The starting design was a helical minibinder of 63 residues, set against the small FeS subunit of a bacterial nicotinate dehydrogenase.

Target sequence: MLNEGDHLITGTFSVNGRSQSWSFFPEATLLHVLRDHGHTEVKNGCEEGECGACLVLLDGKPVPSCQVFAATARDREITTVRALGTIHAPHPIQEAFVEVGAVQCGFCTPGIVLATAALLRENPNPSDEDIIHALDGQKCRCTGYVKIIEAVRLAARRGRHE

Starting binder sequence: RSFRYRVYQAMYYASIYVDDEGDRRLFYKLLSRAKYYRRNGDRERAMIYIDMVYDLIEELENR

This is the structural model for those sequences.
């Protein structure tokens, strides 16, 4: 059956709270399906699950979309960095990163902010150890590691209204 | 908000919303001009170019 690779299937995807029905090749990655349907905020990077550029939340959990088949993400909730604010209405987590100065790597910062959002939803008062563990999967060698922890702590504090 | 804060915000949201090469060139051209005027003490022009950067990103957010 090697010669039937152009057969499309259809699935329903919930992206940032909006449900859409898309057609895609059965072997397509979630990264490519998202980008093909206008979610260019999800970036091509290493395509090996290492760089964090393609990070999304799948049912609230950070996953590298380049390593996920689109077919397996049907009928699940997908959150992209686009859900985390705009330039005139910035997300509080992203604001905390800028205020602390934890923004040296522009390529990696959106993925880290997204991972932080996932962490704080599950654990609104994380220890430093919780923060390090949650962000361990990010390949960015950011020299401001202490500042990233500070930014997450500030974001957590603001989310708890302290 | 400080000029430095505005530049960092622009860079962050540009990394999300600027995909087209022409838009990327325009973004960096405008941002470079803002930095130039700021460095040379022309705060008013620096803010005009930062506002243009913000307008570009806002347009791309709504595409």
């Amino acid at each position: 059956m090697l010669n039937e690779g152009d057969h499309l299937i259809t699935g329903t995807f919930s992206v940032n709270g909006r449900s859409q029905s898309w057609s895609f090749f059965p072997e397509a990655t979630l990264l490519h399906v998202l980008r093909d349907h206008g979610h260019t905020e999800v970036k091509n990077g290493c395509e090996e699950g290492e760089c964090g550029a393609c990070l999304v939340l799948l049912d609230g959990k950070p996953v590298p979309s380049c390593q996920v088949f689109a077919a397996t993400a049907r009928d699940r909730e997908i959150t992209t960095v686009r859900a985390l604010g705009t330039i005139h209405a910035p997300h509080p987590i992203q604001e905390a990163f800028v205020e602390v100065g934890a923004v040296q790597c522009g390529f990696c910062t959106p993925g880290i902010v997204l991972a932080t959002a996932a962490l704080l939803r599950e654990n609104p008062n994380p220890s430093d150890e919780d923060i390090i563990h949650a962000l361990d999967g990010q390949k960015c060698r950011c020299t401001g590691y202490v500042k990233i922890i500070e930014a997450v702590r500030l974001a957590a504090r603001r989310g708890r209204h302290e | 908000r400080s000029f430095r804060y505005r530049v960092y915000q622009a860079m962050y949201y540009a990394s999300i919303y600027v995909d087209d090469e022409g838009d990327r060139r325009l973004f960096y051209k405008l941002l470079s001009r803002a930095k130039y005027y700021r460095r040379n003490g022309d705060r008013e022009r620096a803010m005009i170019y930062i506002d243009m950067v913000y307008d570009l990103i806002e347009e791309l957010e709504n595409r």

The binder's first helix lay along the target. Its Tyr5 and Tyr8 covered target Val98, its Tyr12 and Tyr13 met target Gln94, and its Ile16 and Tyr17 reached target Val81 and Arg82. From the third helix, binder Tyr54, Ile57, Glu58 and Glu61 gathered around the target loop bearing Thr86, Ile87 and His88. All structures and outcomes below are unverified predictions from a structural model, not measurements.

## Design 1: Tyr54→Ile + Glu58→Val

Following Tyr54→Ile + Glu58→Val, the target was predicted to be bound better than by the starting design. Tyr54 had touched target Ile87 and His88, whereas the smaller isoleucine met only Ile87. Valine gave up the glutamate's hydrogen bond to target His88 and only grazed the loop. An aliphatic side chain at position 54 may have suited target Ile87, but the reduced contacts did not readily explain the gain. This design became the current lead.

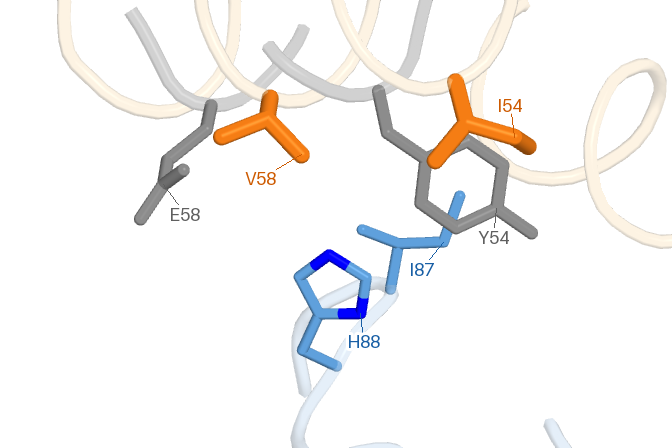
Tyr54→Ile + Glu58→Val beside target Ile87 and His88, with old side chains in gray, new ones in orange and target residues in blue. In every panel, a dashed line is a polar contact in that particular model; the text counts only contacts that most of the models share.

## Design 2: Tyr12→Gln + Glu61→Gln

Put simply, Tyr12→Gln + Glu61→Gln made the modelled binder stick less tightly than the current lead. Tyr12 had hydrogen-bonded to target Gln94 and nestled among Val98, Val103, Thr109 and Val113. Glutamine bonded to the Gln94 backbone but fell short of Val113, and its polar amide probably suited this largely nonpolar patch poorly. Position 61 also lost its backbone hydrogen bond to target Arg82.

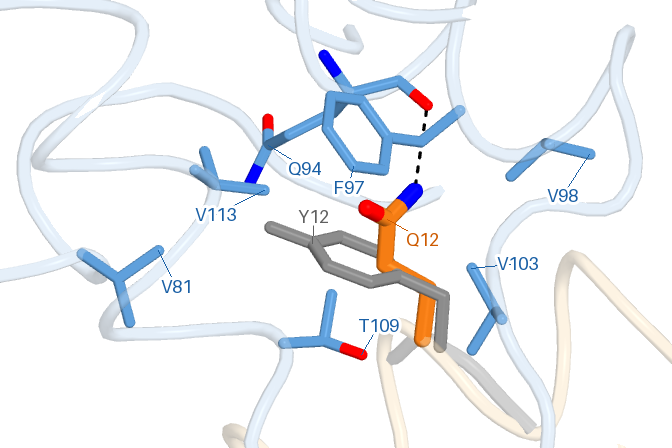
Tyr12→Gln with target Gln94, Val98, Val103, Thr109 and Val113.

## Design 3: Met11→Arg + Ser15→Ile

The predicted effect of Met11→Arg + Ser15→Ile on binding was unfavorable. Arginine touched target Gln104, as methionine had, but found no partner for its charge. Ser15 had hydrogen-bonded to the backbone of target Gly106. Isoleucine lost that bond and contact, although it stayed against target Pro110 and its backbone bonded to Lys43. A branched side chain may have been too bulky so close to the target's main chain.

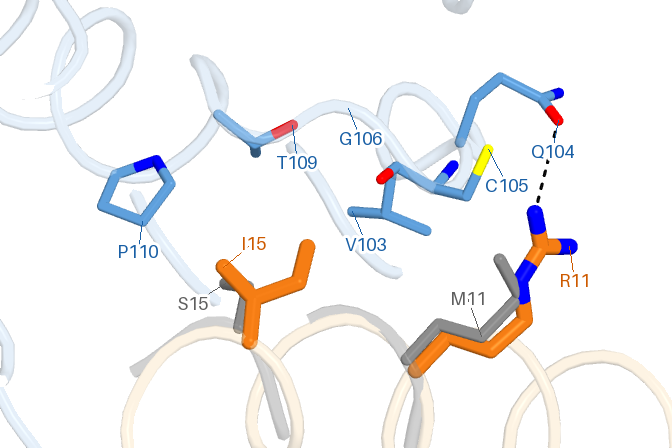
Met11→Arg + Ser15→Ile near target Gln104, Gly106 and Pro110.

## Design 4: Tyr13→His + Ser15→Asp

Against the current lead, Tyr13→His + Ser15→Asp lost on predicted binding, and by a wide margin. Tyr13 had rested against target Thr86, Ile87 and Gln94 and hydrogen-bonded to the Thr86 backbone. The smaller histidine lost both that bond and the reach to Gln94. Aspartate remained beside target Gly106 and Pro110 without the serine's hydrogen bond, though its backbone bonded to Lys43. An underfilled site and a partly buried charge were both plausible costs.

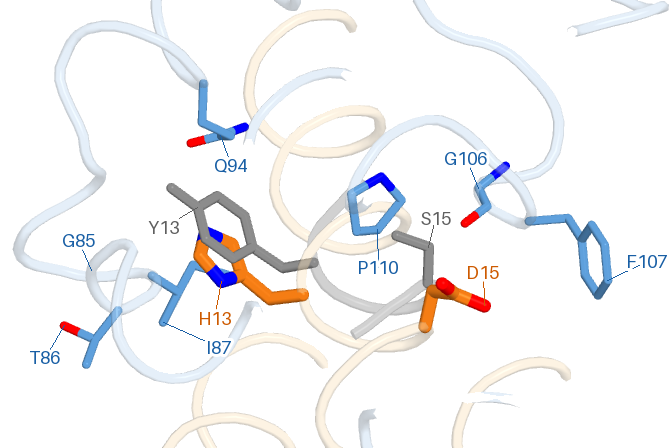
Tyr13→His + Ser15→Asp with target Thr86, Ile87, Gln94, Gly106 and Pro110.

## Design 5: Gln9→Lys + Tyr13→Asn

The modelled interaction of the Gln9→Lys + Tyr13→Asn variant lost strength against the current lead. Lysine kept the glutamine's contact with target Ile87 and added a hydrogen bond to its backbone. Asparagine, however, touched only Ile87, giving up target Thr86 and Gln94. As with histidine, a smaller polar residue seemed unable to replace the large ring at position 13.

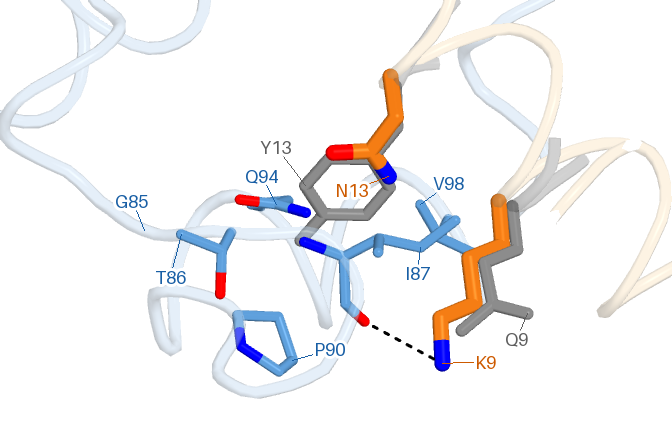
Gln9→Lys + Tyr13→Asn near target Thr86, Ile87 and Gln94.

## Design 6: Tyr13→Trp + Ile16→His

The Tyr13→Trp + Ile16→His variant was computed to roughly preserve affinity. Tryptophan lost the hydrogen bond to target Thr86 but spread further, onto Gly85 and Pro90. Histidine retained the isoleucine's contact with target Val81 and formed hydrogen bonds to Gln94 and, through its backbone, Arg82. Elsewhere, binder Ile57 slipped off target Ile87. The site evidently had room for a larger ring, but with no net gain the current lead stood.

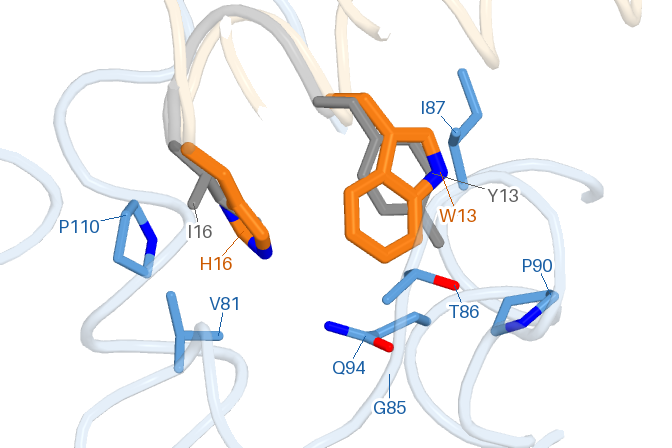
Tyr13→Trp + Ile16→His with target Val81, Gly85, Thr86, Ile87, Pro90 and Gln94.

## Design 7: Tyr13→Lys + Glu61→Asp

After Tyr13→Lys + Glu61→Asp, predicted binding was far worse than that of the current lead. The model could not place the binder reliably, so no new contacts could be read. Both original residues had held target Thr86 and Ile87. Exchanging a ring for a flexible, charged chain while shortening the glutamate may have loosened the grip on that loop from both helices.

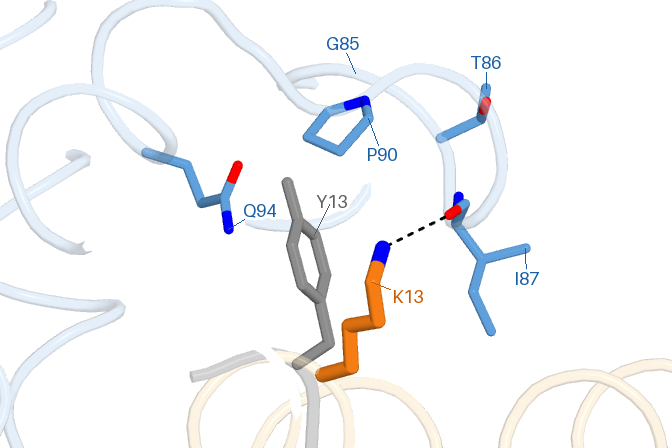
Tyr13→Lys near target Thr86, Ile87, Pro90 and Gln94.

## Design 8: Tyr5→Lys + Tyr28→Glu

With Tyr5→Lys + Tyr28→Glu, the binder was expected to stick much less tightly. Tyr5 had covered target Glu95, Val98 and Glu99 and hydrogen-bonded to Glu95. Despite those nearby acids, lysine formed no salt bridge and merely brushed Val98. Position 28, in the second helix, lost its faint contact with target Cys105, and binder Arg1 lost its salt bridge to target Glu95. A broad ring at position 5 appeared more useful than a complementary charge, although Glu28 could also have affected the fold.

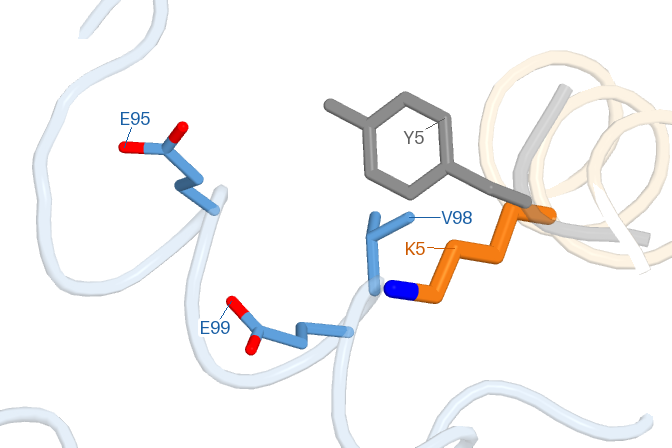
Tyr5→Lys beside target Glu95, Val98 and Glu99.

## Design 9: Tyr8→Phe + Tyr12→Phe

Tyr8→Phe + Tyr12→Phe was unfavorable for predicted binding. Each substitution removed only a hydroxyl, yet both rings changed neighbors. Position 8 stayed on target Gly101 but traded Val98 for Val103. Position 12 lost its hydrogen bond to target Gln94 and traded Val103 for Phe97. Binder Tyr5 also came away from target Glu95, suggesting that the cost extended along the helix.

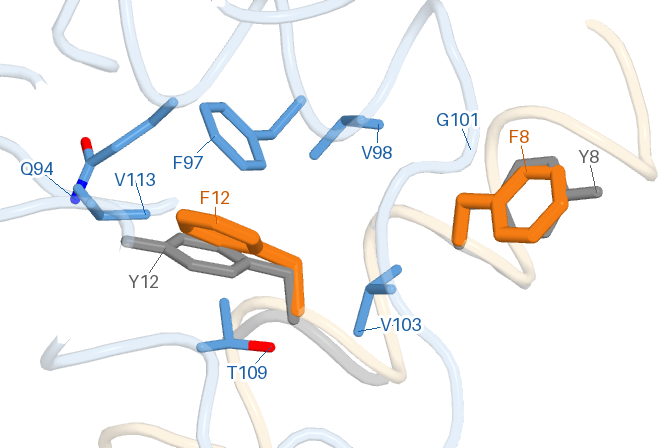
Tyr8→Phe + Tyr12→Phe with target Gln94, Phe97, Val98, Gly101 and Val103.

## Design 10: Tyr12→Thr + Glu61→Gln

Against the current lead, Tyr12→Thr + Glu61→Gln was predicted to lose on binding. Of the target residues that had surrounded Tyr12, the short threonine reached only Val98, and probably left the patch underfilled. Gln61 again kept its hold on target Thr86 and Ile87 but lost the bond to Arg82. Because design 2 also carried Gln61, that substitution could have contributed to both losses.

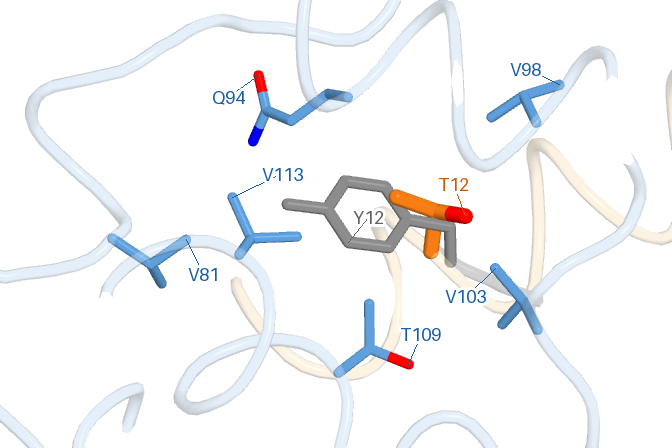
Tyr12→Thr among target Gln94, Val98, Val103, Thr109 and Val113.

## Design 11: Tyr12→Leu + Tyr13→Phe

The computed interaction of the Tyr12→Leu + Tyr13→Phe variant gained strength over the current lead. Leucine touched target Gln94, Val98, Val103 and Thr109, the same residues glutamine had reached, but with a wholly nonpolar side chain. Phenylalanine kept target Thr86, Ile87 and Gln94 and added Pro90. Both tyrosine hydrogen bonds disappeared, while binder Gln9 gained one to the backbone of target Ile87. Nonpolar fit apparently mattered more here than the hydroxyls. Both substitutions were carried forward in the new lead.

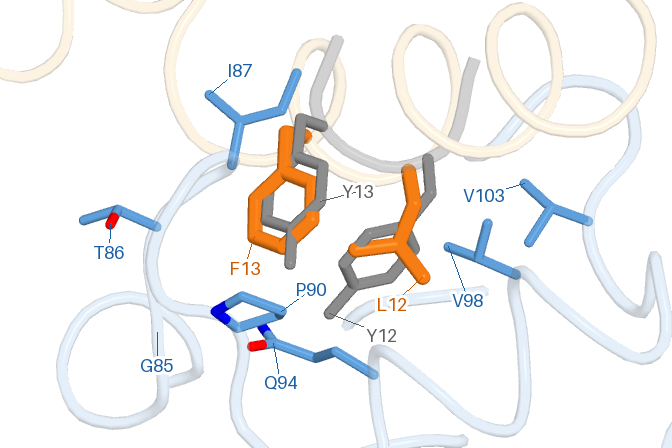
Tyr12→Leu + Tyr13→Phe with target Thr86, Ile87, Pro90, Gln94, Val98 and Val103.

## Design 12: Leu12→Asn + Glu61→Ser

The model marked Leu12→Asn + Glu61→Ser as affinity-lowering. Asparagine resembles leucine in shape but is polar, and it kept target Val98 and Val103 while losing Gln94 and Thr109. Serine made no lasting contact, whereas Glu61 had touched target Thr86 and Ile87 and hydrogen-bonded to the Ile87 backbone. Either retreat could have accounted for the result.

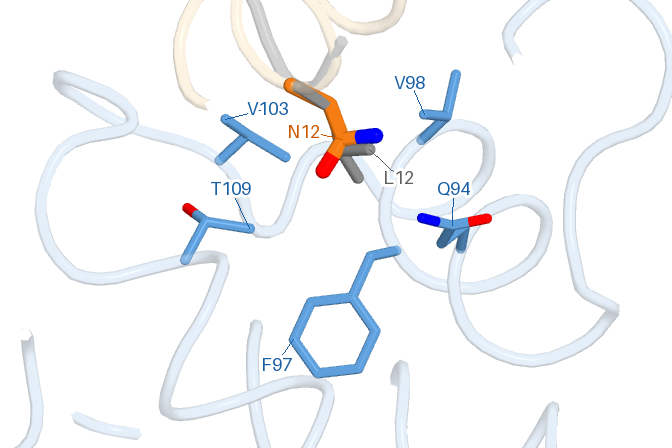
Leu12→Asn near target Gln94, Val98, Val103 and Thr109.

## Design 13: Gln9→Pro + Leu12→Phe

Following Gln9→Pro + Leu12→Phe, predicted binding to the target was weaker than that of the current lead. Phenylalanine kept the leucine's neighbors and added target Phe97 and Val113. Proline still touched target Ile87 and Val98 but lost the hydrogen bond to Ile87, and binder Arg1 and Tyr5 both let go of target Glu95. Proline may have distorted the helix, although Tyr5 had also left Glu95 in the earlier Phe12 design.

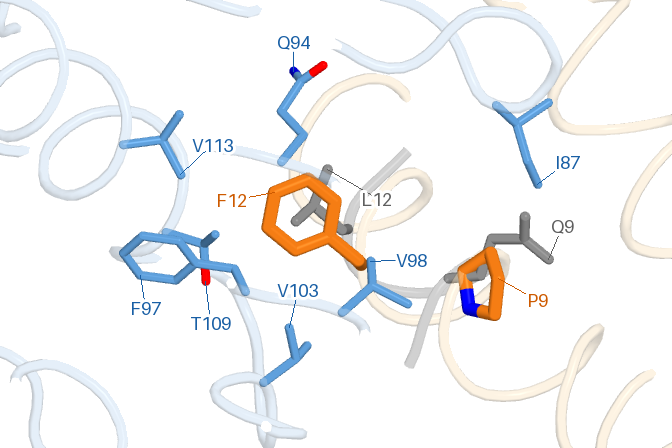
Gln9→Pro + Leu12→Phe with target Ile87, Phe97, Val98 and Val113.

## Design 14: Phe13→Val + Ile57→His

Phe13→Val + Ile57→His made the binder stick far less tightly in the prediction. No dependable bound arrangement emerged. Phe13 had spanned target Thr86, Ile87, Pro90 and Gln94, while Ile57 had also leaned on Ile87. Valine was probably too short to cover that span, and histidine offered Ile87 a more polar partner, but their separate effects could not be judged.

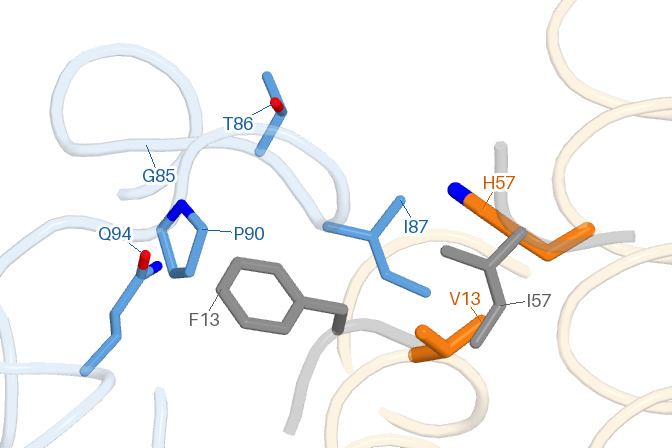
Phe13→Val + Ile57→His around target Thr86, Ile87, Pro90 and Gln94.

## Design 15: Tyr5→Trp + Val58→Glu

The predicted effect of Tyr5→Trp + Val58→Glu was favorable. Tryptophan gave up the tyrosine's contact and hydrogen bond with target Glu95 but covered Val98 and Glu99. Next to it, binder Arg4 formed hydrogen bonds to the backbone of target Glu99 and Val100, despite approaching the like charge of Lys147. Restoring Glu58 recovered the hydrogen bond to target His88 that valine could not make, hinting that the gain in design 1 had owed more to Ile54. This design became the current lead.

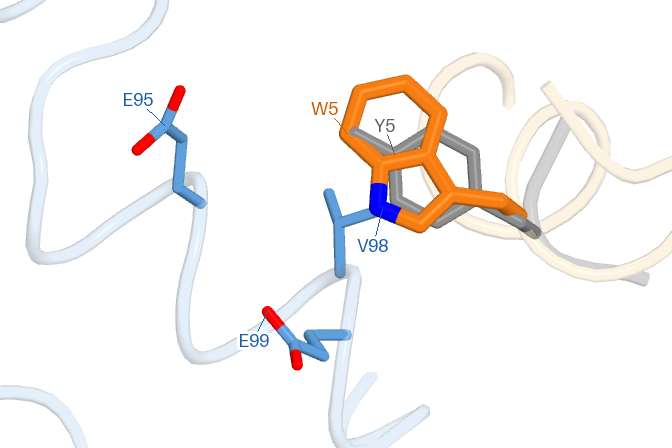
Tyr5→Trp beside target Glu95, Val98 and Glu99.

## Design 16: Met11→Ile + Ile54→Tyr

Against the current lead, Met11→Ile + Ile54→Tyr lost heavily on computed binding. Methionine had reached target Val103 and Gln104, whereas the shorter, branched isoleucine touched only Val103. Tyrosine met target Ile87, as Ile54 had, without regaining His88. Binder Arg4 also lost its hydrogen bonds to the target backbone. The result was consistent with a preference for Met11, Ile54 or both, though the local changes seemed modest for so large a loss.

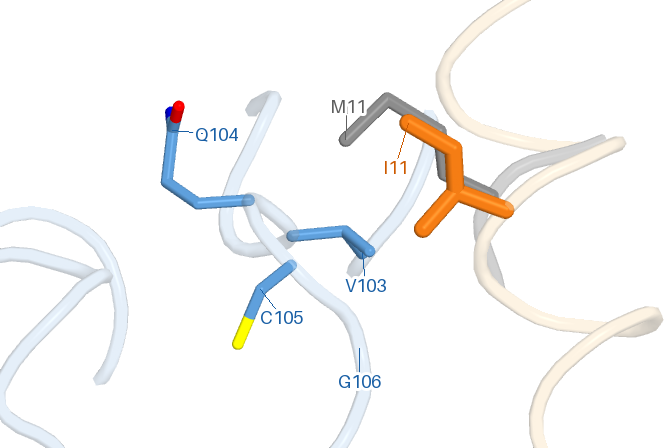
Met11→Ile near target Val103 and Gln104.

## What the target wants from a binder

The best design overall was design 15, which differed from the start by Tyr5→Trp + Tyr12→Leu + Tyr13→Phe + Tyr54→Ile. Its interface was modelled with confidence, and its predicted binding was far better than that of the starting design.

Final binder sequence: RSFRWRVYQAMLFASIYVDDEGDRRLFYKLLSRAKYYRRNGDRERAMIYIDMVIDLIEELENR

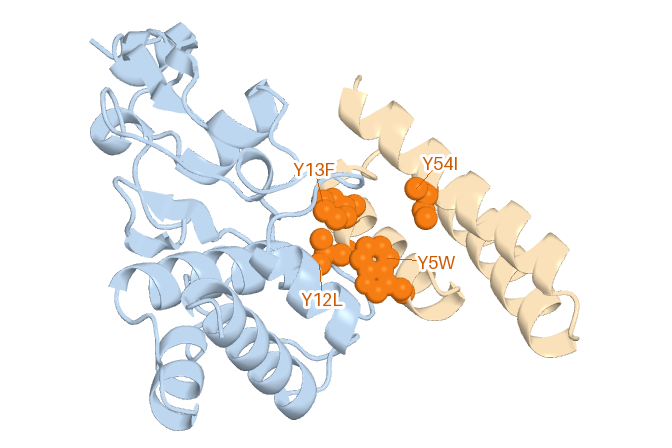
The whole final complex, with the target in pale blue, the binder in pale orange and the side chains that differ from the start as orange spheres.

Because substitutions came in pairs, preferences at single positions remained inferences. On the binder's first helix, the predictions favored a large aromatic at position 13, especially phenylalanine, between the target's Ile87 loop and Gln94. They favored leucine at position 12 against target Val98 and Val103, and a broad ring such as tryptophan at position 5 over target Val98 and Glu99. Binder Tyr8, Gln9, the long Met11 and the small Ser15 were best retained.

On the third helix, the predictions favored isoleucine at positions 54 and 57 against target Ile87, with glutamates at 58 and 61 to hydrogen-bond to target His88 and the Ile87 backbone. They disfavored designs with small or charged residues at position 13, polar residues or phenylalanine at 12, lysine at 5, proline at 9, isoleucine or aspartate at 15, or a shortened side chain at 61.